The target is a DUF2922 domain-containing protein from Lactobacillus.

Target sequence: MAETTKALKLTFTNSEGKKSSLTLSKVAKDLTPEIIGQAMEKISQANVFNKEGKDLYISPQGAVYIERTVTDAYTNPEAKDDKQD

Starting antibody Fv, numbered sequentially along each chain: VH: DVQLQESGPSLVKPSQTLSLTCSVTGDSITAAKWSWIRKFPGNRLEYMGYVTGNGHPGYNPSLKSRISITRDTSKNQYYLDLNSVTTEDTATYYCANGFLDYWGQGTLVTVSA VL: DIVLTQSPATLSVTPGNSVSLSCRASQSVSFFLHWYQQKSHESPRLLIKFVSLRLSGIPSRFSGSGSGTDFTLSINSVETEDFGMYFCQQGRNILTTFGGGTKLEIK

Co-folded model of the target and the binder:
């Protein structure tokens, strides 16, 4: 009854020297630092992420996995097996 | 493959502006960021700064009052201007892509009277 | 600024022996630590990215390790073409920095 999701939050420095983040919700679990680093550099190199005249993702800063677990606080108690006899 | 090539003067007098060009082939400079680095006598490397594909520069604080990095996308070139040079600016100057995967061959610039 | 301190400054080695080069960061650079080789009259050549990722064409005798603030470049069975300067570089900040270098020379 508990469901856990795992997202990867990538944090970059933007062209104003401030942080910008990109969260990927459907990623393989436990990617290696090398794979994550390469992906972040490709995102930076693509230069397609611009908002209000600033480049959002020009320098990788870090990456974290964010896990969220949703646990049902209530389960329908009226489910019942047929009798035995 | 990406190739980068520096060009400009090899000798500059003190107090003048050092101006270098980096010509890029094999990729468009409208992508990513593009860097200048220098190597001093004695083998110390110094990252000088960058310009992004959209023209936003960032500079090493030690140089920010004297440095300008610009680009011309129609020529696929980007540029270094370093004002008010002294003999301490004598170095080999490199252009490189933003994550320093590809480097130019380097050009020695001597600052001397 | 993140300062990278490389040691030793000079390392003399007989070809065939193995060496380790140290790079220490003044604060964590996470996994954004890279290694370059520069031979005389050449441009720097990227060897290893992200602590341990050896680039295509780099001999397997080169390897990297470490985390956070303490990093090592290892060269197993040094060959004569390996002599030159070695630099670490941190990519954690948008304005990157380099270590002071280790000169690898023939003993």
């Amino acid at each position: 009854m508990a469901e856990t999701t795992k997202a990867l939050k990538l944090t970059f420095t933007n062209s104003e020297g401030k942080k910008s983040s990109l969260t990927l919700s459907k990623v393989a679990k436990d990617l290696t630092p090398e794979i994550i680093g390469q992906a972040m550099e490709k995102i930076s190199q693509a230069n397609v992420f611009n908002k209000e005249g600033k480049d959002l993702y020009i320098s990788p800063q870090g990456a974290v996995y964010i896990e969220r677990t949703v646990t049902d606080a209530y389960t329908n108690p009226e489910a019942k097996d047929d009798k035995q006899d | 493959d990406v190739q980068l090539q520096e060009s400009g003067p090899s000798l500059v007098k003190p107090s003048q502006t050092l101006s270098l060009t980096c010509s890029v082939t094999g990729d468009s400079i409208t992508a990513a960021k593009w860097s200048w680095i220098r190597k001093f006598p004695g083998n110390r490397l110094e990252y000088m700064g960058y310009v992004t594909g959209n023209g936003h520069p960032g500079y090493n604080p030690s140089l920010k009052s004297r440095i300008s990095i610009t680009r011309d996308t129609s020529k696929n070139q980007y540029y270094l201007d370093l004002n008010s040079v002294t003999t301490e600016d004598t170095a080999t100057y490199y252009c490189a892509n933003g994550f320093l995967d590809y480097w130019g061959q380097g050009t020695l610039v001597t600052v001397s009277a | 600024d993140i300062v990278l301190t490389q040691s030793p400054a000079t390392l003399s080695v007989t070809p065939g022996n193995s060496v380790s080069l140290s790079c220490r960061a003044s604060q964590s650079v996470s996994f954004f630590l890279h290694w370059y080789q520069q031979k005389s009259h050449e441009s720097p050549r990227l060897l290893i990215k992200f602590v341990s990722l050896r680039l295509s064409g780099i001999p397997s005798r080169f390897s990297g390790s470490g985390s956070g603030t303490d990093f090592t470049l290892s060269i197993n069975s040094v060959e004569t073409e390996d002599f030159g300067m070695y630099f670490c570089q941190q990519g954690r900040n948008i304005l990157t920095t380099f270590g002071g270098g280790t000169k690898l020379e023939i003993k």

All structures and binding changes here are computed predictions of each variant's interface, not measurements.

## Round 1

In the starting design, our template, heavy-chain Lys33 (CDR-H1) grazes target Ile58 and Ser59, heavy-chain Asn54 (CDR-H2) hydrogen-bonds to target Asp55, and light-chain Asn93 (CDR-L3) brushes target Ser59. Is heavy-chain K33N+N54R with light-chain N93G predicted to be affinity-enhancing, affinity-reducing or neutral?

Affinity-enhancing, by prediction, and it becomes the template. Arg54 forms a salt bridge with target Asp55, while Asn33 makes only light contacts. Gly93 hydrogen-bonds through its backbone to target Ser59 and Pro60, perhaps because losing the side chain lets the loop approach that strand. No single replacement can be credited.

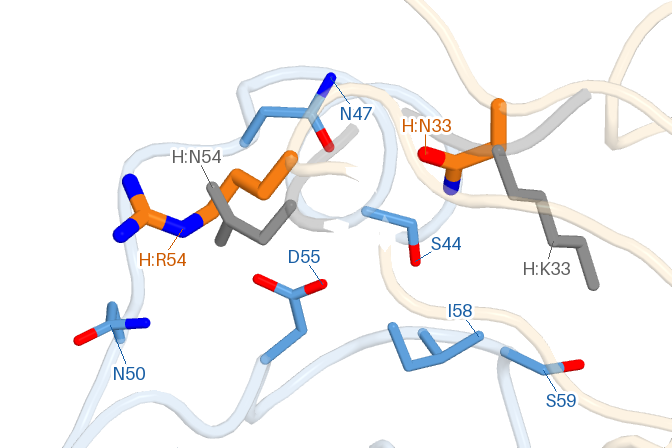
Heavy-chain N54R and K33N near target Asn47, Asn50, Asp55 and Ile58, with old side chains gray, new ones orange and target residues blue. In every panel, a dashed line is a polar contact in that particular model; the description keeps to bonds found in a majority of the models.

## Round 2

Heavy-chain Thr30 skims target Asn47, Thr52 hydrogen-bonds to target Asp55 and touches Ile58, and Gly98 (CDR-H3) has no steady partner. With heavy-chain T30K+T52R+G98H, is predicted binding increased, decreased or unchanged?

Increased, so this is the new template. Arg52 salt-bridges target Asp55 and hydrogen-bonds to Asn47 and the Ser44 backbone. Heavy-chain Asn33 also bonds to target Asn47, while Lys30 and His98 make only glancing contacts. The wider polar network plausibly helps.

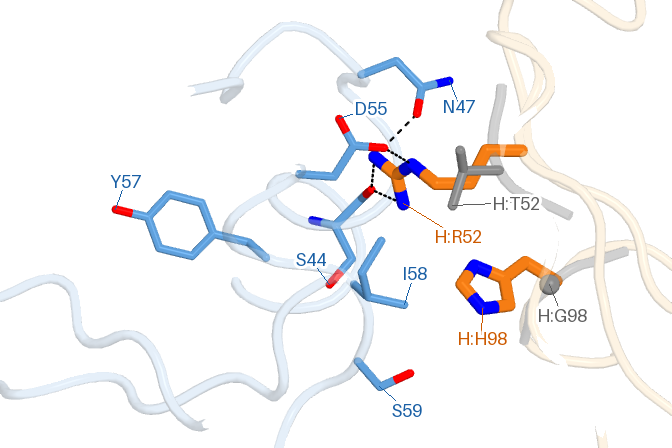
Heavy-chain T52R and G98H near target Ser44, Asn47, Asp55 and Ile58.

## Round 3

Heavy-chain Gly53 grazes target Asn47, light-chain Ser30 (CDR-L1) has no steady contact, and light-chain Leu53 (CDR-L2) rests on Glu34 and Gln38 of the target's helix. Does heavy-chain G53S with light-chain S30E+L53M favour predicted binding or disfavour it?

Neither, it seems, and the template stays. Ser53 hydrogen-bonds to target Asn47, Glu30 skims target residues 61–63, and Met53 keeps leucine's partners, as a similarly sized nonpolar residue might. The extra bond brings no evident gain.

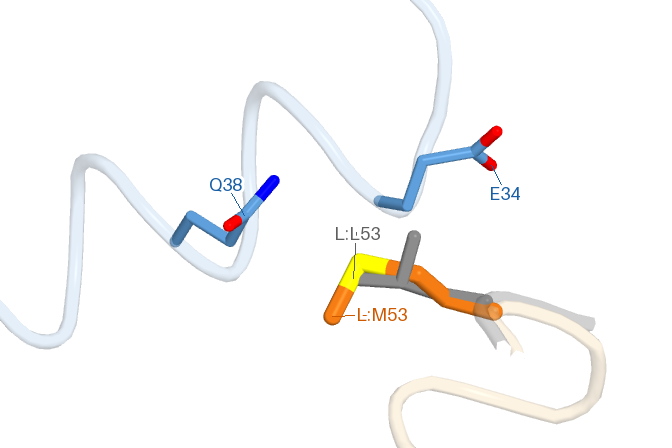
Light-chain L53M beside target Glu34 and Gln38.

## Round 4

Heavy-chain Tyr50 lies against target Ile58, light-chain Gly93 bonds to the target's Pro60 backbone, and light-chain Ile94 touches target Thr13. Should heavy-chain Y50H with light-chain G93D+I94L worry or reassure us?

Worry us: binding is predicted to worsen greatly, so the template stays. Leu94 still meets target Thr13, but His50 leaves Ile58 and Asp93 loses the backbone bond. A smaller ring probably covers isoleucine poorly, and aspartate may hold its loop away from the strand.

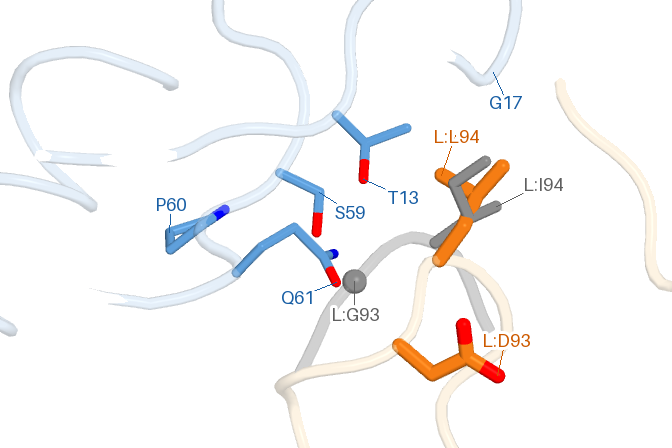
Light-chain I94L and G93D near target Thr13, Ser59 and Pro60.

## Round 5

Heavy-chain Asn33 hydrogen-bonds to target Asn47, and light-chain Phe32 covers target Met40, Pro60, Gln61 and Gly62. Does heavy-chain N33D with light-chain F32L affect how the antibody is predicted to bind?

It seems to: modelled binding weakens, and neither replacement is kept. Asp33, which lacks asparagine's donor group, loses the bond. Leu32 reaches only target Pro60 and Gln61, suggesting that a broad ring better spans helix and strand.

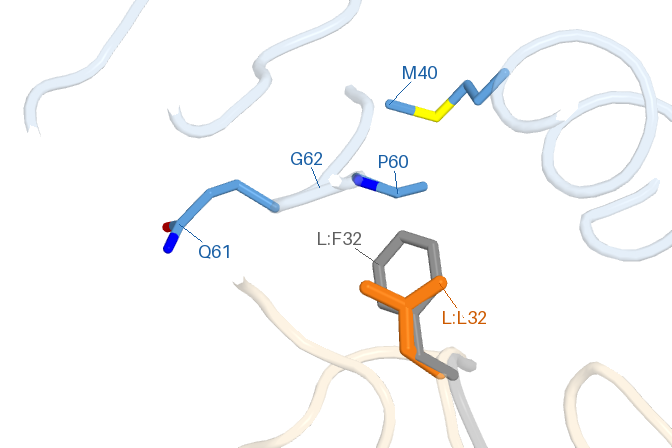
Light-chain F32L beside target Met40, Pro60, Gln61 and Gly62.

## Round 6

The template still has heavy-chain Gly53 brushing target Asn47 and light-chain Ser30 without a partner. Is predicted binding gained or reduced with heavy-chain G53S and light-chain S30E?

Neither; it is about unchanged, as is the template. Ser53 again bonds to target Asn47, and Glu30 again makes only faint contact. Comparison with round 3 suggests that light-chain L53M matters little.

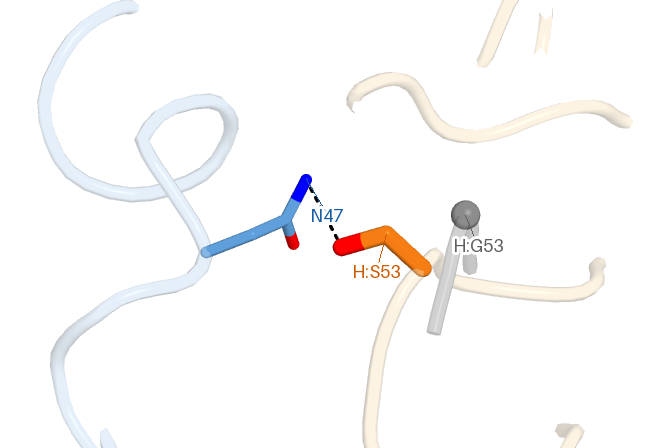
Heavy-chain G53S beside target Asn47.

## Round 7

Heavy-chain Asn33 bonds to target Asn47, light-chain Leu53 touches target Glu34 and Gln38, and light-chain Arg92 bonds to the target's Gln61 backbone. Would you expect heavy-chain N33Y with light-chain L53H+R92M to enhance affinity, reduce it or be neutral?

The prediction is a large reduction, and the template stands. Tyr33 bonds to target Asn47 and Asp55, but heavy-chain Arg52 loses its bond to the Ser44 backbone, possibly through crowding. His53 lets go of target Gln38, and Met92 cannot donate arginine's hydrogen bond. New bonds evidently need not offset losses elsewhere.

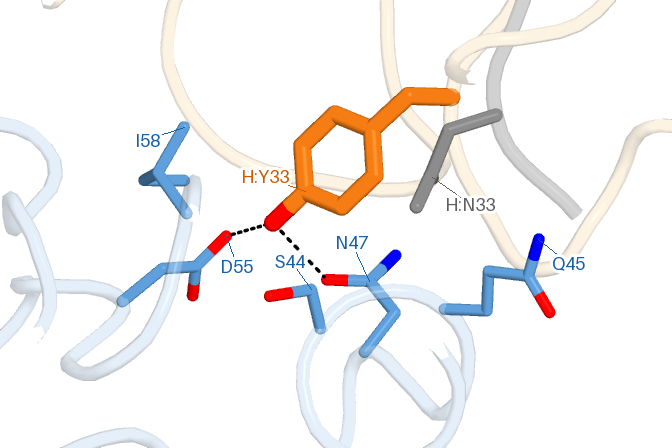
Heavy-chain N33Y near target Ser44, Asn47, Asp55 and Ile58.

## Round 8

Heavy-chain Asn33 holds target Asn47, while light-chain Arg92 and Gly93 bond to the target backbone at Gln61 and Pro60. Does heavy-chain N33K with light-chain R92Q+G93N leave predicted binding increased, decreased or unchanged?

Sharply decreased, so the variant is dropped. It has no reliably modelled arrangement on the target, leaving no contacts to interpret. Lys33 and Asn93 undo part of round 1, but Gln92 may share the blame.

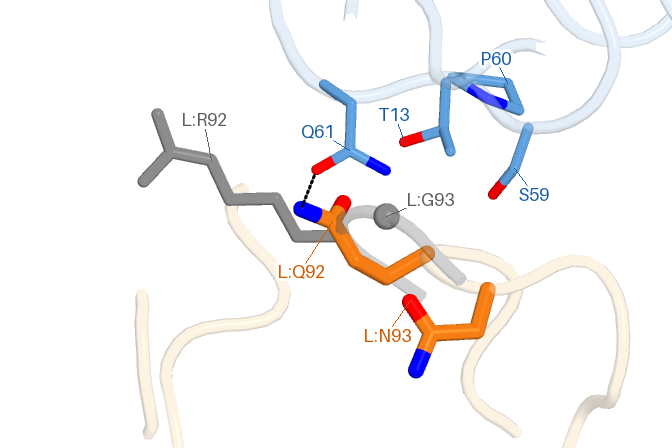
Light-chain R92Q and G93N near target Ser59, Pro60 and Gln61.

## Round 9

Heavy-chain Arg52 engages target Ser44, Asn47, Asp55 and Ile58, while His98 skims target Ile58 and Ser59. Do the predictions favour or disfavour heavy-chain R52T+H98K?

Neither, apparently, and the template is retained. Thr52 hydrogen-bonds to target Asp55, Lys98 leans on Ile58 and bonds to Ser59, and heavy-chain His56 regains a bond to the target's Gly53 backbone. These may compensate for arginine, which appears replaceable in this combination.

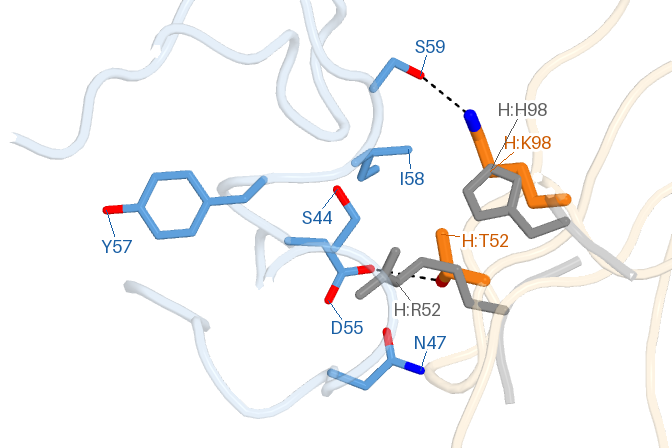
Heavy-chain R52T and H98K near target Asp55, Ile58 and Ser59.

## Round 10

Heavy-chain Arg54 lies along target Asn47 and Asn50, light-chain Gly93 bonds to target Pro60, and light-chain Ile94 meets target Thr13. Is heavy-chain R54K with light-chain G93Y+I94Y cause for concern or for hope?

Concern: binding is predicted to worsen, and we keep the template. Tyr94 still touches target Thr13, but Lys54 merely grazes Asn47 and Tyr93 forfeits the backbone bond. As with aspartate, a side chain at light-chain 93 seems to hinder close approach.

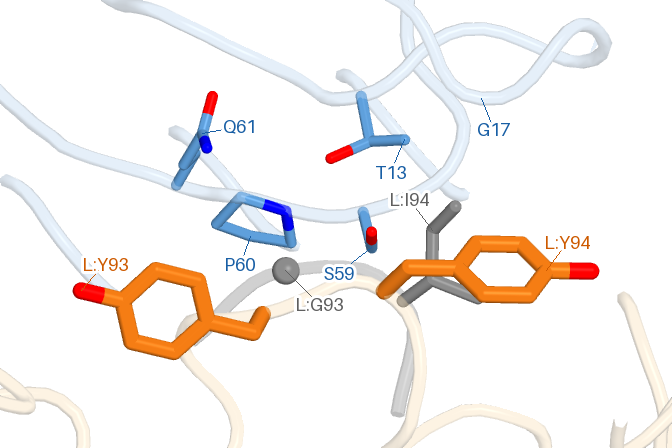
Light-chain I94Y and G93Y near target Thr13, Pro60 and Gln61.

## Round 11

Heavy-chain His98 brushes target Ile58 and Ser59, light-chain Ser52 bonds to target Glu34, and light-chain Arg92 bonds to the target's Gln61 backbone. Does heavy-chain H98W with light-chain S52T+R92G alter predicted binding?

It seems to: modelled binding weakens greatly, and nothing is carried forward. Thr52 keeps the bond to target Glu34, but Gly92 trades Gln61 for a backbone bond to Ser59. Trp98 presses on target Ser44 and Ile58, while heavy-chain Asn33 loses target Asn47 and Phe99 loses Ser44. Tryptophan may crowd its neighbours, though arginine's removal could matter as much.

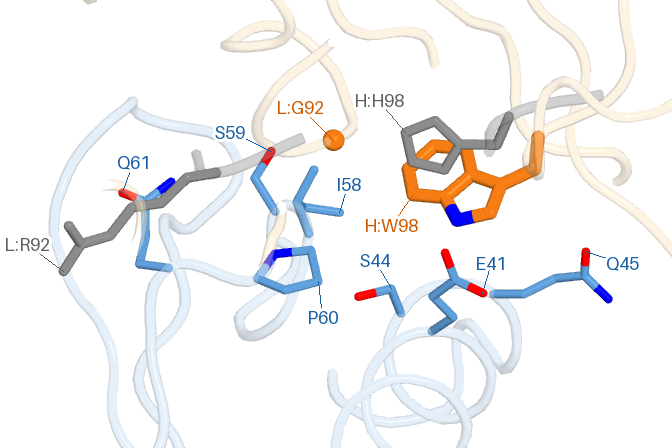
Heavy-chain H98W and light-chain R92G near target Ser44, Ile58, Ser59 and Gln61.

## Round 12

Heavy-chain Ala32 skims target Gln45 and Asn47, heavy-chain Asn33 bonds to that asparagine, and light-chain framework Lys49 salt-bridges target Glu41. Is predicted binding gained or reduced with heavy-chain A32Q+N33L and light-chain K49H?

Greatly reduced, so the template remains. The modelled complex is too uncertain to supply contacts. Leucine's side chain cannot hydrogen-bond and histidine is mostly uncharged, so two polar anchors are plausibly lost.

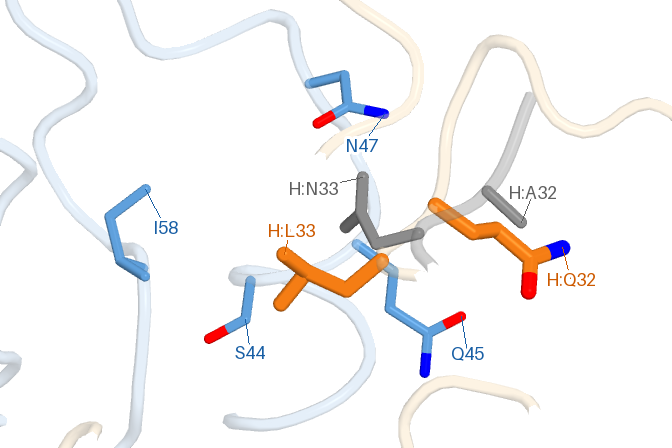
Heavy-chain N33L and A32Q, laid onto the earlier design's pose, near target Gln45 and Asn47.

## Round 13

Heavy-chain Trp34 makes no steady target contact, and Gly53 grazes target Asn47. Is heavy-chain W34L+G53S predicted to be affinity-enhancing, affinity-reducing or neutral?

Affinity-enhancing, by prediction, and it becomes the template. Ser53 bonds to target Asn47, heavy-chain Arg52 adds a bond to target Ser44, and light-chain Gly93 adds one to target Ser59. Leu34 makes no steady target contact either. Since G53S brought no gain in rounds 3 and 6, leucine may help indirectly by adjusting the loops, but it is never tried alone.

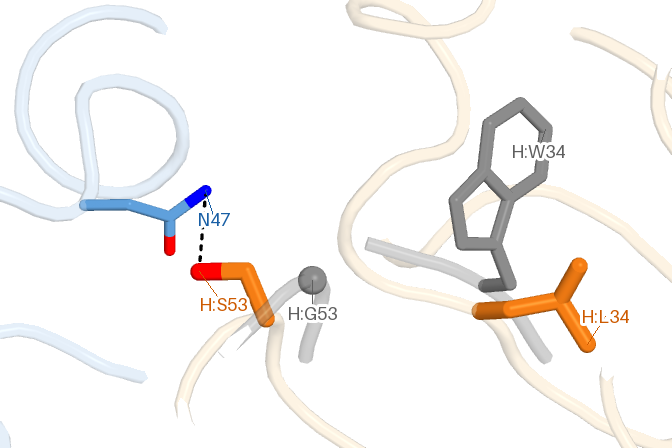
Heavy-chain G53S and W34L, shown with target Asn47.

## Round 14

Heavy-chain Arg52 links target Ser44, Asn47 and Asp55, and heavy-chain Arg54 touches target Asn50. Light-chain Phe50 covers Glu34, Gly37, Gln38 and Glu41 on the target's helix. With heavy-chain R52L+R54T and light-chain F50G, is predicted binding increased, decreased or unchanged?

Heavily decreased, and the template stays. No dependable binding mode emerges. Removing two positive charges near target Asp55 along with the ring covering the helix probably weakens both patches.

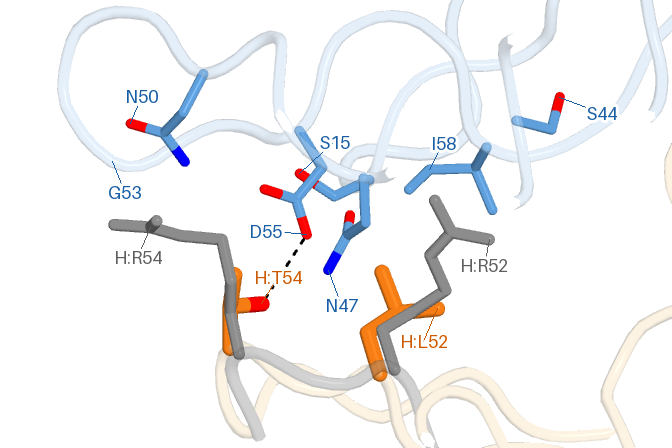
Heavy-chain R52L and R54T near target Asn47, Asn50 and Asp55.

## Round 15

Heavy-chain Tyr50 meets target Ile58, light-chain Ser52 bonds to target Glu34, and light-chain Gly93 bonds to target Ser59 and Pro60. Does heavy-chain Y50I with light-chain S52G+G93R favour predicted binding or disfavour it?

It strongly disfavours it, so the template holds. Ile50 loses target Ile58, Gly52 has no hydroxyl for Glu34, and Arg93 gives up its backbone bonds. The losses echo round 4, again suggesting a need for tyrosine's reach and glycine's compactness.

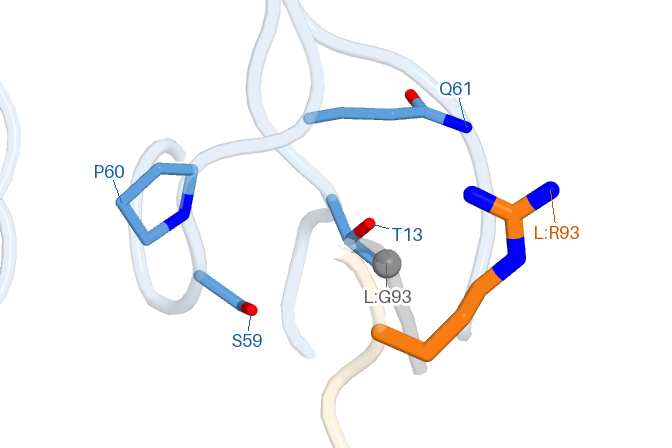
Light-chain G93R near target Ser59, Pro60 and Gln61.

## Round 16

Heavy-chain Asn33 and Ser53 both hydrogen-bond to target Asn47, while heavy-chain Asn97 brushes target Gln45. Should we be uneasy or optimistic about heavy-chain N33D+S53A+N97W?

Uneasy: binding is predicted to worsen, and the variant is set aside. Asp33, Ala53 and even the untouched heavy-chain Arg52 lose their bonds to target Asn47, and Trp97 finds no steady partner. Unravelling this network is the likely cost.

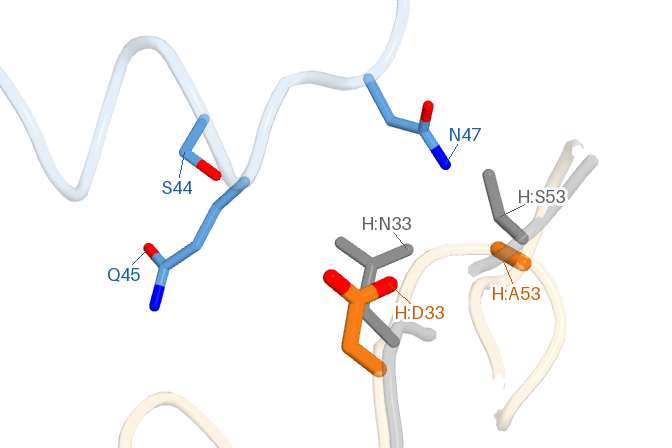
Heavy-chain N33D and S53A near target Ser44, Gln45 and Asn47.

## Round 17

Heavy-chain Arg54 touches target Asn50, light-chain Phe32 spans target Met40 and residues 60–62, and light-chain Gly91 skims target Pro60. Does heavy-chain R54K with light-chain F32Y+G91N affect predicted binding?

It seems to: modelled binding weakens, and the template stays. Lys54 gains a backbone bond to target Asn50, and Tyr32 keeps phenylalanine's partners. Asn91 settles against target Pro60, while heavy-chain Phe99 loses that contact and light-chain Ile94 loses target Thr13. Crowding is possible, but the contacts give no clear explanation.

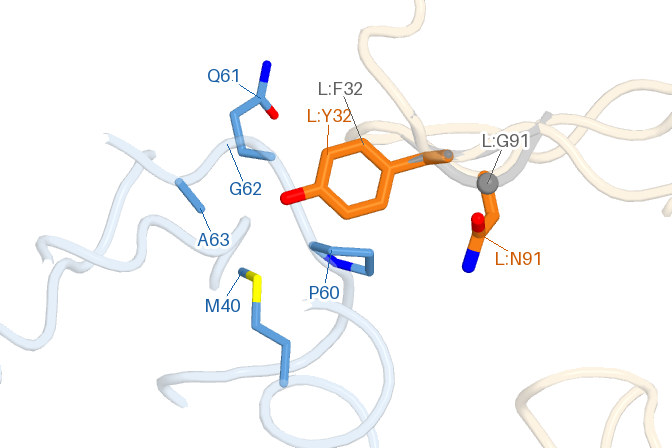
Light-chain F32Y and G91N near target Met40, Pro60, Gln61 and Gly62.

## What the target wants

The best design comes from round 13. It carries heavy-chain T30K+K33N+W34L+T52R+G53S+N54R+G98H and light-chain N93G, and is predicted to bind far better than the start, with a confidently modelled interface.

Its sequence is: VH: DVQLQESGPSLVKPSQTLSLTCSVTGDSIKAANLSWIRKFPGNRLEYMGYVRSRGHPGYNPSLKSRISITRDTSKNQYYLDLNSVTTEDTATYYCANHFLDYWGQGTLVTVSA VL: DIVLTQSPATLSVTPGNSVSLSCRASQSVSFFLHWYQQKSHESPRLLIKFVSLRLSGIPSRFSGSGSGTDFTLSINSVETEDFGMYFCQQGRGILTTFGGGTKLEIK

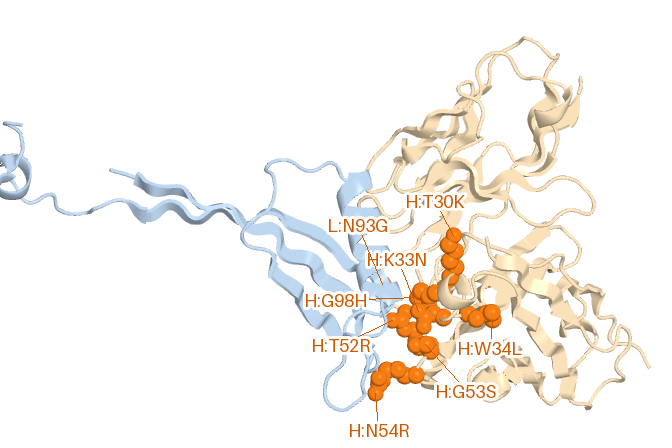
The whole final complex, with the target pale blue, the antibody pale orange and side chains that differ from the start as orange spheres.

Around the target's Asn47–Asp55 loop, the predictions favour hydrogen-bond donors and positive charge: heavy-chain Asn33, Arg52, Ser53 and Arg54. The serine improves predicted binding only alongside heavy-chain Leu34, and Thr52 with Lys98 is a comparable alternative in the template of round 9.

Along the target's helix, they favour aromatic cover from light-chain Phe50 and heavy-chain Phe99 (the latter never varied), with light-chain Lys49 pairing with target Glu41 and a hydroxyl at light-chain 52 meeting target Glu34.

At the target's strand from Ile58 to Ala63, they favour rings at heavy-chain Tyr50 and light-chain Phe32, plus light-chain Arg92 and Gly93 to bond with the exposed backbone.

Because replacements come in groups, the cautions are inferences. The predictions argue against charged, bulky or nonpolar residues at heavy-chain 33, any side chain at light-chain 93, giving up light-chain Arg92, and shrinking the aromatic contacts.